Q: The target is an archaeal peptidyl-tRNA hydrolase: MKQAIVARTDIGMGQGKLAAQVAHASLSAYEKADSQLRRQWKDGGQKKVVLKGESERQLHELAEIADSDGIPNALVRDAGHTQLEPGTVTALAVGPAADDRVDRVTGDLSLF

The starting antibody Fv, with heavy (HC) and light (LC) chains each numbered sequentially, is: VH: QVQLVQSGAEVKKPGASVKVSCKAFGYTDTNYLMHWVRQAPGQGLEWVGWINPEDGETNYAQKFQGRVTMTRDTSISTAYMELSRLRSDDTAVYYCARRTDMTNALSIWGQGTMVTVSS VL: DIQMTQSPSSVSASVGDRVTIACRASESIRNSLNWYQQRPGKAPQLLIYAASKLHSGVPSRFSGSGSGTDFTLTINSLQPEDFATYYCQQYYDPPRTFGGGTKLEIK

A model of the two together, with the target as the first chain:
Amino acid sequence: MKQAIVARTDIGMGQGKLAAQVAHASLSAYEKADSQLRRQWKDGGQKKVVLKGESERQLHELAEIADSDGIPNALVRDAGHTQLEPGTVTALAVGPAADDRVDRVTGDLSLF
Amino acid sequence: QVQLVQSGAEVKKPGASVKVSCKAFGYTDTNYLMHWVRQAPGQGLEWVGWINPEDGETNYAQKFQGRVTMTRDTSISTAYMELSRLRSDDTAVYYCARRTDMTNALSIWGQGTMVTVSS
Amino acid sequence: DIQMTQSPSSVSASVGDRVTIACRASESIRNSLNWYQQRPGKAPQLLIYAASKLHSGVPSRFSGSGSGTDFTLTINSLQPEDFATYYCQQYYDPPRTFGGGTKLEIK
Repeated sequence: MKQAIVARTDIGMGQGKLAAQVAHASLSAYEKADSQLRRQWKDGGQKKVVLKGESERQLHELAEIADSDGIPNALVRDAGHTQLEPGTVTALAVGPAADDRVDRVTGDLSLF
Repeated sequence: QVQLVQSGAEVKKPGASVKVSCKAFGYTDTNYLMHWVRQAPGQGLEWVGWINPEDGETNYAQKFQGRVTMTRDTSISTAYMELSRLRSDDTAVYYCARRTDMTNALSIWGQGTMVTVSS
Repeated sequence: DIQMTQSPSSVSASVGDRVTIACRASESIRNSLNWYQQRPGKAPQLLIYAASKLHSGVPSRFSGSGSGTDFTLTINSLQPEDFATYYCQQYYDPPRTFGGGTKLEIK
């Protein structure tokens, strides 16, 4: 069981913003998981990996792949500025799900 | 209010290099990439690349890969763009630009630096 | 690369007119589009971000609309200071690409 979180490198988030967006994505994707996936992931230590995202397009395409495979996922937009969205996509969380299912969506991405 | 002030105009011969500076004044967030955009006389805008001033990571348009080097000096809030092996079609105004929030819009621009490449 | 096509390449209009400038992307960019104004001899200035959001300090006579591949910048009640070249720019997929520009000339 793991969750992969894809965070944009092409928009220049600082460490604090990156951490907040990653946390938001993780929670939002968790809330979309069924109760069995939630329990398994929590009981297994909530394994997470943070991966590099390169563009708005990439995150949208990965979310579509996750959706088509029935994997819980969430796109996160910047909501912490005066310019409330629909705004810039900053992160995508994929999972929690079985490692091999998550890897089919995000396995080619580099670690952040 | 952030302002970007660039170095002065330069005239170079083909084969030379040029290094343009962009100094930031006023309030600045450490979170923003510095973009470089150029404009040949009478033509449109062309993205060159960006530098992350926090860690020095760069991303260059493929057209400039191998000829452009972007650097920064955080102690003086200055970004640099160096272009080598200059050609006459590198004649352009070079702008630095950045954003002020999480949007992907370039809301702050330097005044531009004219680089003329002629024999 | 995502190609951005602007039309018209130039337009002449009178003060008080309504002017519409089009921008088309070669593939869907959702709402990842900015509009910039560049007055002669000046750096570009941001007008619109995220296809339709007005940048701080931009007059309300400017508006942006569209999503996917087709986008429009509209200037209602054209003013003399609106003489400039207008550029769209996508940020959906690298490299960031600009439209070819639309030069607005005041009659």

A: All structures and binding effects described here are computed predictions rather than measurements.

Q: What does LC Ser32→Phe do?

A: The serine only grazes target Glu56. Predicted affinity is lower with phenylalanine, and no reliable binding pose emerges. There may be too little room for a ring.

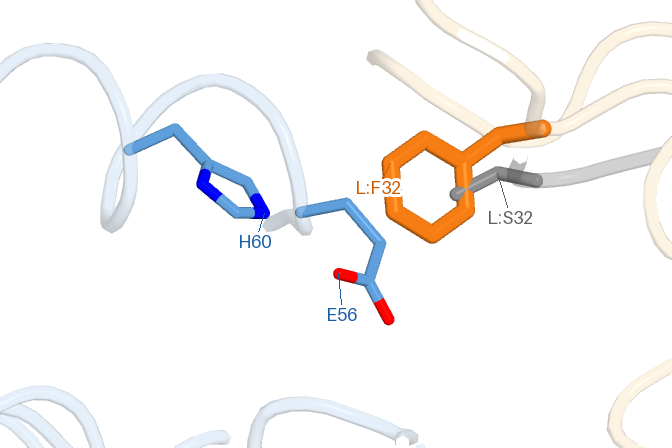
LC Ser32→Phe beside target Glu56 and His60, with the old side chain gray, the new one orange and target residues blue. Only one of the repeated predictions is pictured each time, with dashes for its possible hydrogen bonds; only those that persist from model to model count as bonds in the text.

Q: And LC Ser32→Leu?

A: Replacing the same serine near target Glu56, this mutant ranks far worse. Its placement is also uncertain, and together the two results suggest that the site prefers something small or polar.

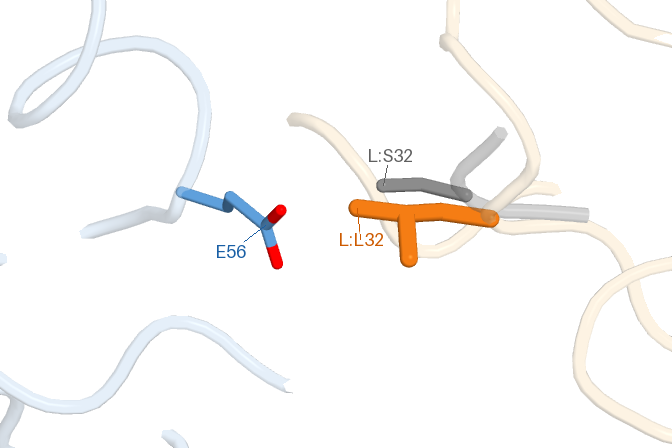
LC Ser32→Leu with target Glu56.

Q: How about HC Tyr32→Phe?

A: The tyrosine brushes target Gly12, and the change is predicted to be harmless. Phenylalanine lightly touches target Ile11 and Gly12, so the hydroxyl seems dispensable. With no gain, the starting design remains the current lead.

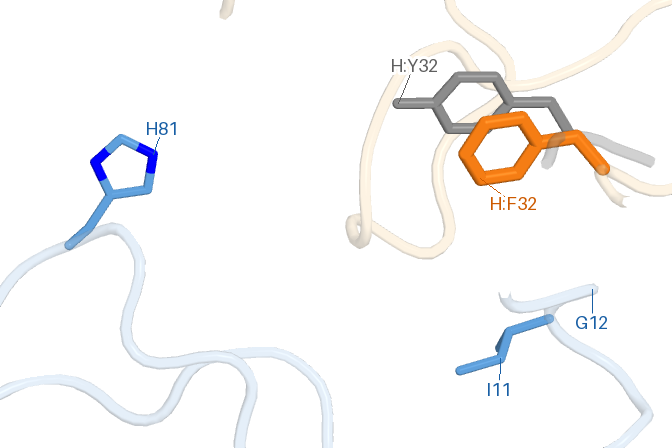
HC Tyr32→Phe with target Ile11, Gly12 and His81.

Q: What happens with LC Arg30→Gln?

A: Arginine rests against target His60, hydrogen-bonds to it and forms a salt bridge with target Glu64. The change is expected to reduce affinity sharply. No dependable pose results, perhaps because neutral glutamine cannot replace the salt bridge.

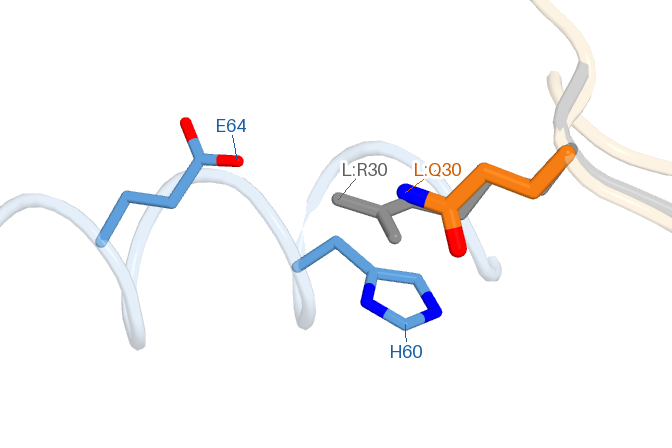
LC Arg30→Gln with target His60 and Glu64.

Q: What about HC Asn104→Leu?

A: Asparagine lies against target Ile11. The mutant ranks better and becomes the current lead. Leucine contacts both target Ile11 and Thr88, whose methyl groups probably suit a nonpolar neighbour.

The pose also shifts. HC Trp50 reaches target Thr9, HC Glu57 forms a salt bridge with target Lys52, and HC Arg99 gains a hydrogen bond to the target Gly12 backbone while losing its packing against Ile11. HC Met102 leaves target Met13 and Asp78. The benefit may therefore be spread across the interface.

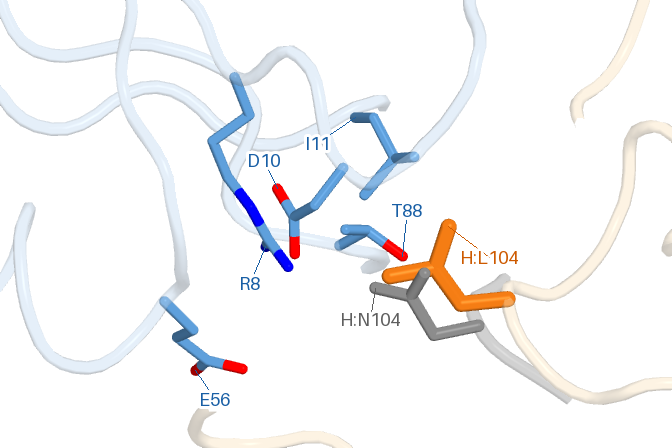
HC Asn104→Leu with target Arg8, Asp10, Ile11, Glu56 and Thr88.

Q: How does LC Tyr92→Asp fare?

A: Tyrosine lies across target Glu56, Arg57 and His60, with backbone-to-backbone hydrogen bonds to the first two. Aspartate is predicted to be very damaging. The complex has no well-defined pose, plausibly because the ring is gone and a negative charge approaches target Glu56.

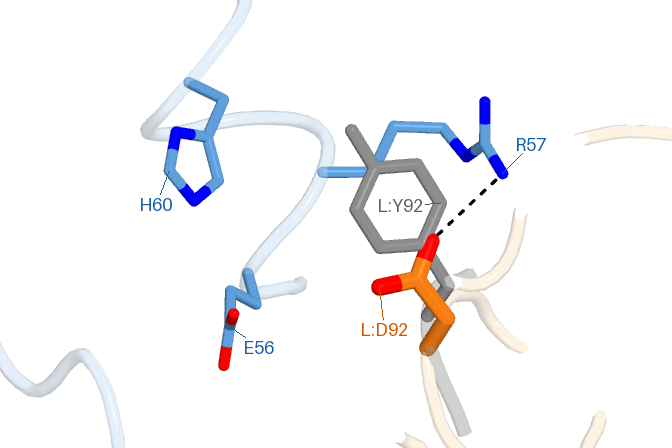
LC Tyr92→Asp with target Glu56, Arg57 and His60.

Q: And HC Leu33→Trp?

A: Leucine nestles against the target loop at Asp10, Ile11 and Gly12. Predicted affinity is far lower with tryptophan. The antibody cannot be placed reliably, and the indole is probably too large to fit.

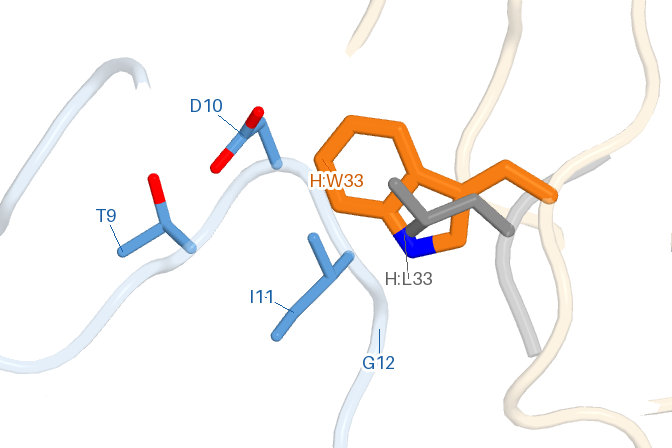
HC Leu33→Trp with target Thr9, Asp10, Ile11 and Gly12.

Q: What does LC Tyr92→Gly do?

A: It removes the side chain covering target Glu56, Arg57 and His60, and the mutant ranks far worse. Again the pose is unresolved. Since glycine adds no charge, lost ring packing is the likely common cause, though extra backbone flexibility could contribute here.

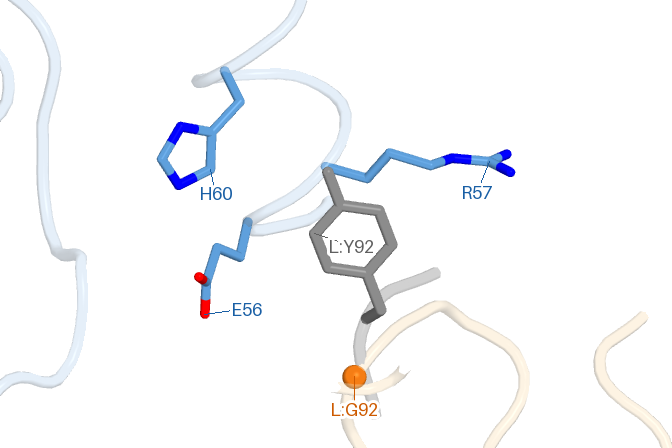
LC Tyr92→Gly with target Glu56, Arg57 and His60.

Q: What about HC Trp50→Arg?

A: Tryptophan presses against target Thr9 and Asp10. The change is predicted to be harmful. Arginine merely skims target Thr9 and makes no salt bridge with Asp10, suggesting that a broad flat surface matters more here than an opposite charge.

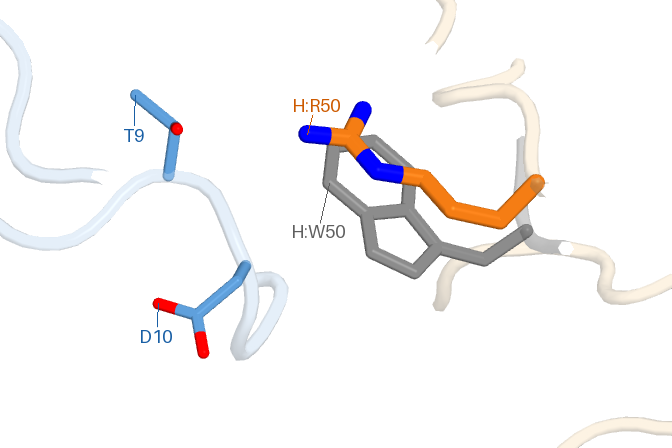
HC Trp50→Arg with target Thr9 and Asp10.

Q: And HC Leu33→Asp?

A: This replaces the leucine against target Asp10, Ile11 and Gly12, and is expected to reduce affinity greatly. No trustworthy pose emerges. Aspartate may be repelled by target Asp10 and is costly to bury, so both size and nonpolar character seem to count at this position.

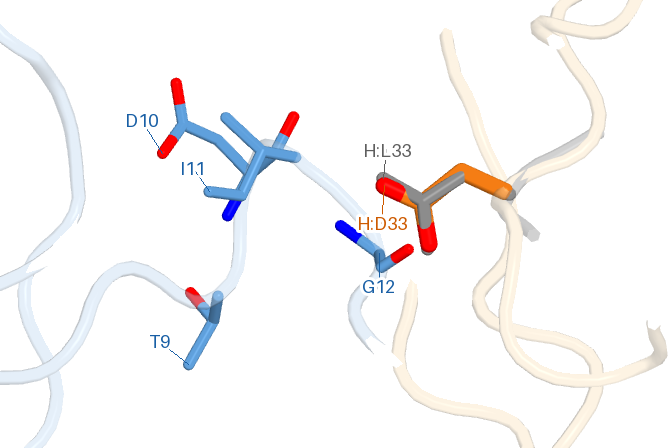
HC Leu33→Asp, laid onto the earlier design's pose, with target Thr9, Asp10, Ile11 and Gly12.

Q: How does LC Arg30→Ser fare?

A: In the current lead, arginine only leans on target His60, without its earlier hydrogen bond or salt bridge. Serine is predicted to be advantageous and is carried forward. It makes no stable target contact, but HC Glu57 now packs against target Lys52, and HC Met102 against target Gly80 and Thr82.

Glutamine replaces an arginine that still has its polar bonds, whereas serine replaces one with little left to lose. That may explain the contrast, and a short side chain may also let the interface settle.

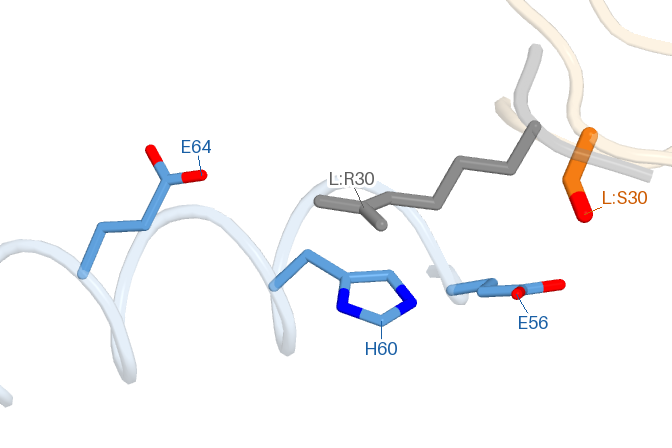
LC Arg30→Ser with target Glu56, His60 and Glu64.

Q: What happens with HC Glu54→Asp?

A: Glutamate hydrogen-bonds to target Gln15. Predicted affinity is essentially unchanged, so the current lead stands. The shorter aspartate has no lasting target contact, and LC Tyr91 loses its packing against target Glu85. The Gln15 bond apparently adds little.

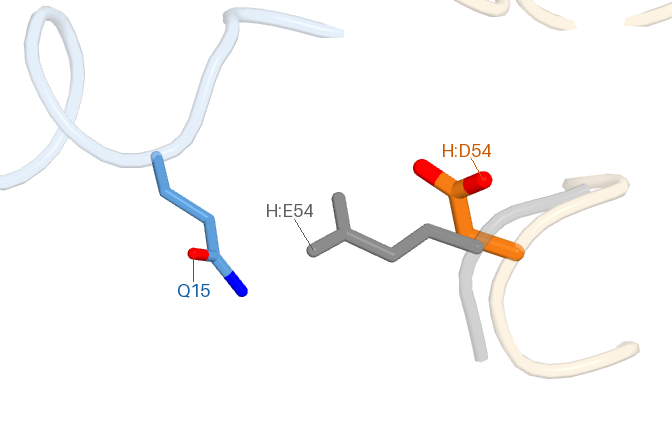
HC Glu54→Asp with target Gln15.

Q: And HC Met102→Gly?

A: Methionine lies along target Gly80, His81, Thr82 and Gln83, and its backbone hydrogen-bonds to that of Gln83. Glycine is predicted to be tolerated, but is not adopted. Only the backbone bond survives, which suggests that it matters more than the side chain.

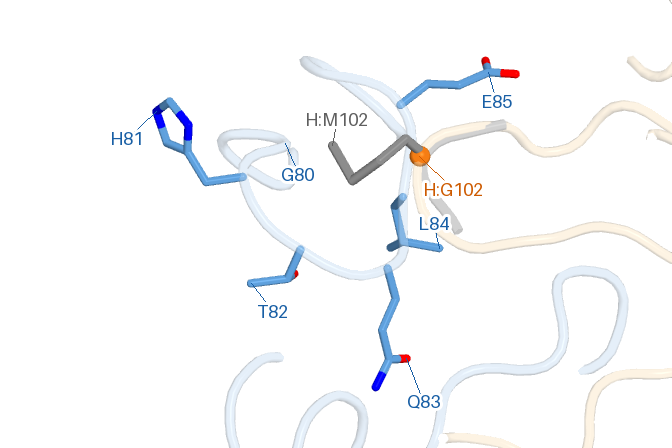
HC Met102→Gly with the target loop from Gly80 to Glu85.

Q: What about LC Tyr91→Thr?

A: Tyrosine both hydrogen-bonds to target Glu85 and rests against it. The mutant ranks worse. Threonine, probably too short to reach that partner, just brushes target Arg8.

The pose moves as well. HC Arg99 and Met102 gain packing against target Ile11, and HC Met102 against target Met13. Meanwhile HC Glu57 loses packing against target Lys52, and HC Arg99 and Asp101 lose contacts with target Gln83.

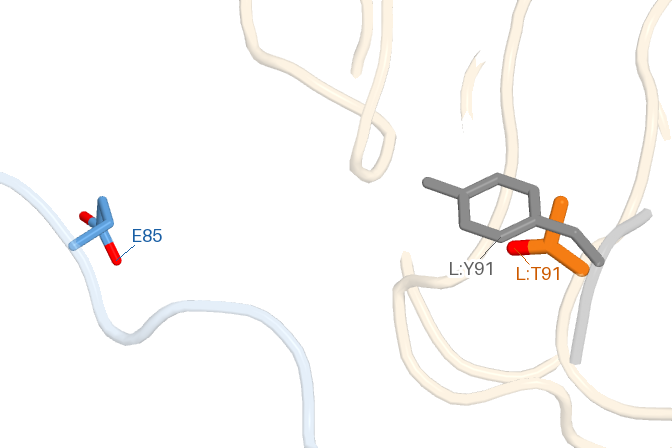
LC Tyr91→Thr with target Glu85.

Q: What does LC Pro94→Thr do?

A: Proline makes only glancing contact with target Glu54 and Ser55. Threonine is expected to enhance affinity greatly, making this mutant the current lead. It hydrogen-bonds to the target Glu54 backbone, where proline has no donor to offer.

LC Arg96 also gains packing and a salt bridge with target Asp10, although it comes near the like-charged target Arg8, and LC Asp93 is no longer close to the negative target Glu54. The new bond and better charge pairing probably act together.

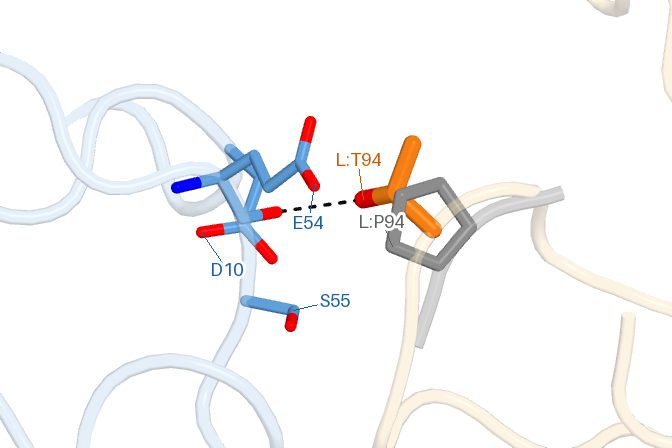
LC Pro94→Thr with target Asp10, Glu54 and Ser55.

Q: How about LC Tyr91→Ser?

A: Tyrosine still has its hydrogen bond and packing with target Glu85. With serine, predicted affinity is lower. It only grazes target Arg8, and LC Arg96 loses its packing against target Asp10. As with threonine, a hydroxyl without the ring's reach seems insufficient.

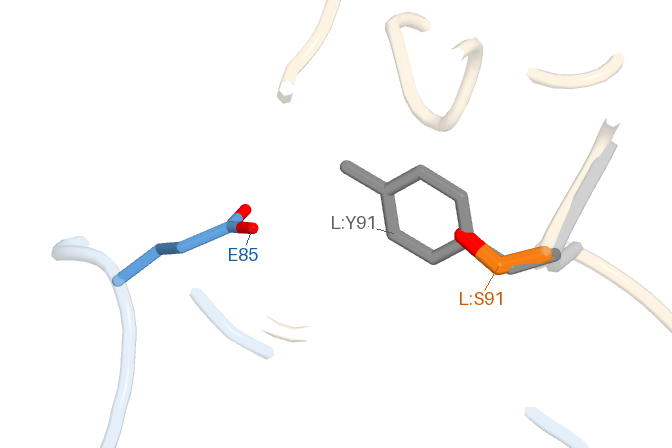
LC Tyr91→Ser with target Glu85.

Q: And HC Thr30→Ser?

A: Threonine has faint contacts with target Gly14 and Gln83. The mutant ranks about the same and is not kept. Serine has no persistent partner, and HC Glu57 stops packing against target Thr9. The position looks peripheral.

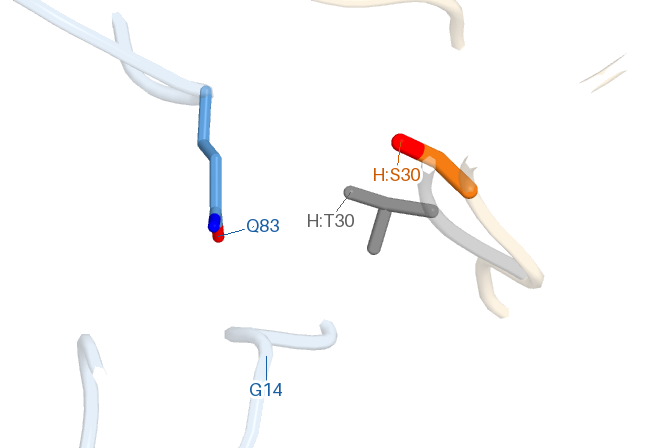
HC Thr30→Ser with target Gly14 and Gln83.

Q: What happens with HC Met102→Phe?

A: Methionine spans target Gly80 to Gln83, with its backbone bond to Gln83. The change is predicted to be neutral, so methionine stays. Phenylalanine packs only against target Thr82 but, like glycine, keeps the bond, again suggesting that the main chain does the work.

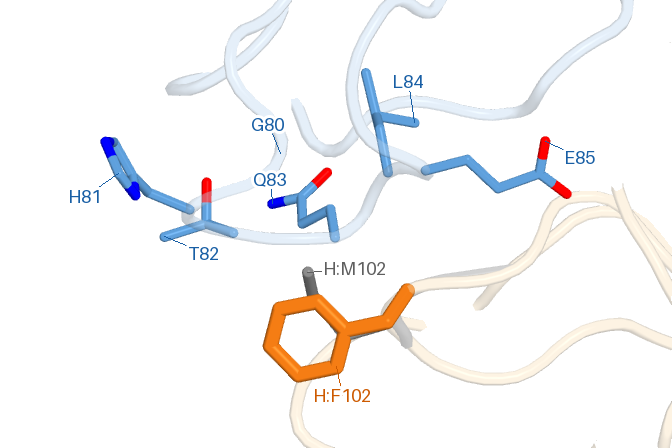
HC Met102→Phe with the target loop from Gly80 to Glu85.

Q: Which design ranks best overall?

A: The one combining HC Asn104→Leu, LC Arg30→Ser and LC Pro94→Thr, whose predicted affinity is far higher than that of the starting design: VH: QVQLVQSGAEVKKPGASVKVSCKAFGYTDTNYLMHWVRQAPGQGLEWVGWINPEDGETNYAQKFQGRVTMTRDTSISTAYMELSRLRSDDTAVYYCARRTDMTLALSIWGQGTMVTVSS VL: DIQMTQSPSSVSASVGDRVTIACRASESISNSLNWYQQRPGKAPQLLIYAASKLHSGVPSRFSGSGSGTDFTLTINSLQPEDFATYYCQQYYDTPRTFGGGTKLEIK

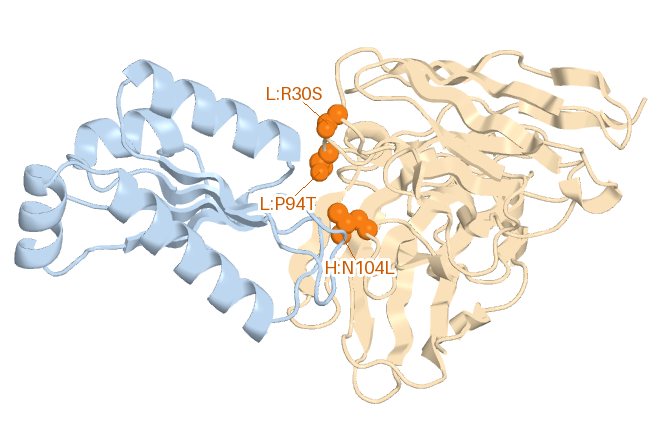
The whole final complex, with the target pale blue, the binder pale orange and side chains that differ from the start as orange spheres.

Q: What does this target want from a binder?

A: The predictions favor engaging three target patches. At target Thr9 to Gly12, they favor medium-sized nonpolar side chains at HC Leu33 and Leu104 and a broad ring at HC Trp50. Around these, the model shows HC Arg99 bonding to the target backbone, and salt bridges from LC Arg96 to target Asp10 and from HC Glu57 to target Lys52.

At target Glu54 to His60, they favor the ring of LC Tyr92 and a small hydrogen-bond donor at LC Thr94, while LC Glu27 and Asp93 pair with target Arg57. At target Gly80 to Glu85, they favor the long reach of LC Tyr91, while HC position 102 keeps its backbone bond with very different side chains.

They argue against bulky hydrophobic residues at LC 32, great bulk or negative charge at HC 33, arginine at HC 50, and short replacements for LC Tyr91 or Tyr92. At LC 30 they favor serine once arginine's polar bonds are gone, so a position is worth reconsidering after the pose shifts.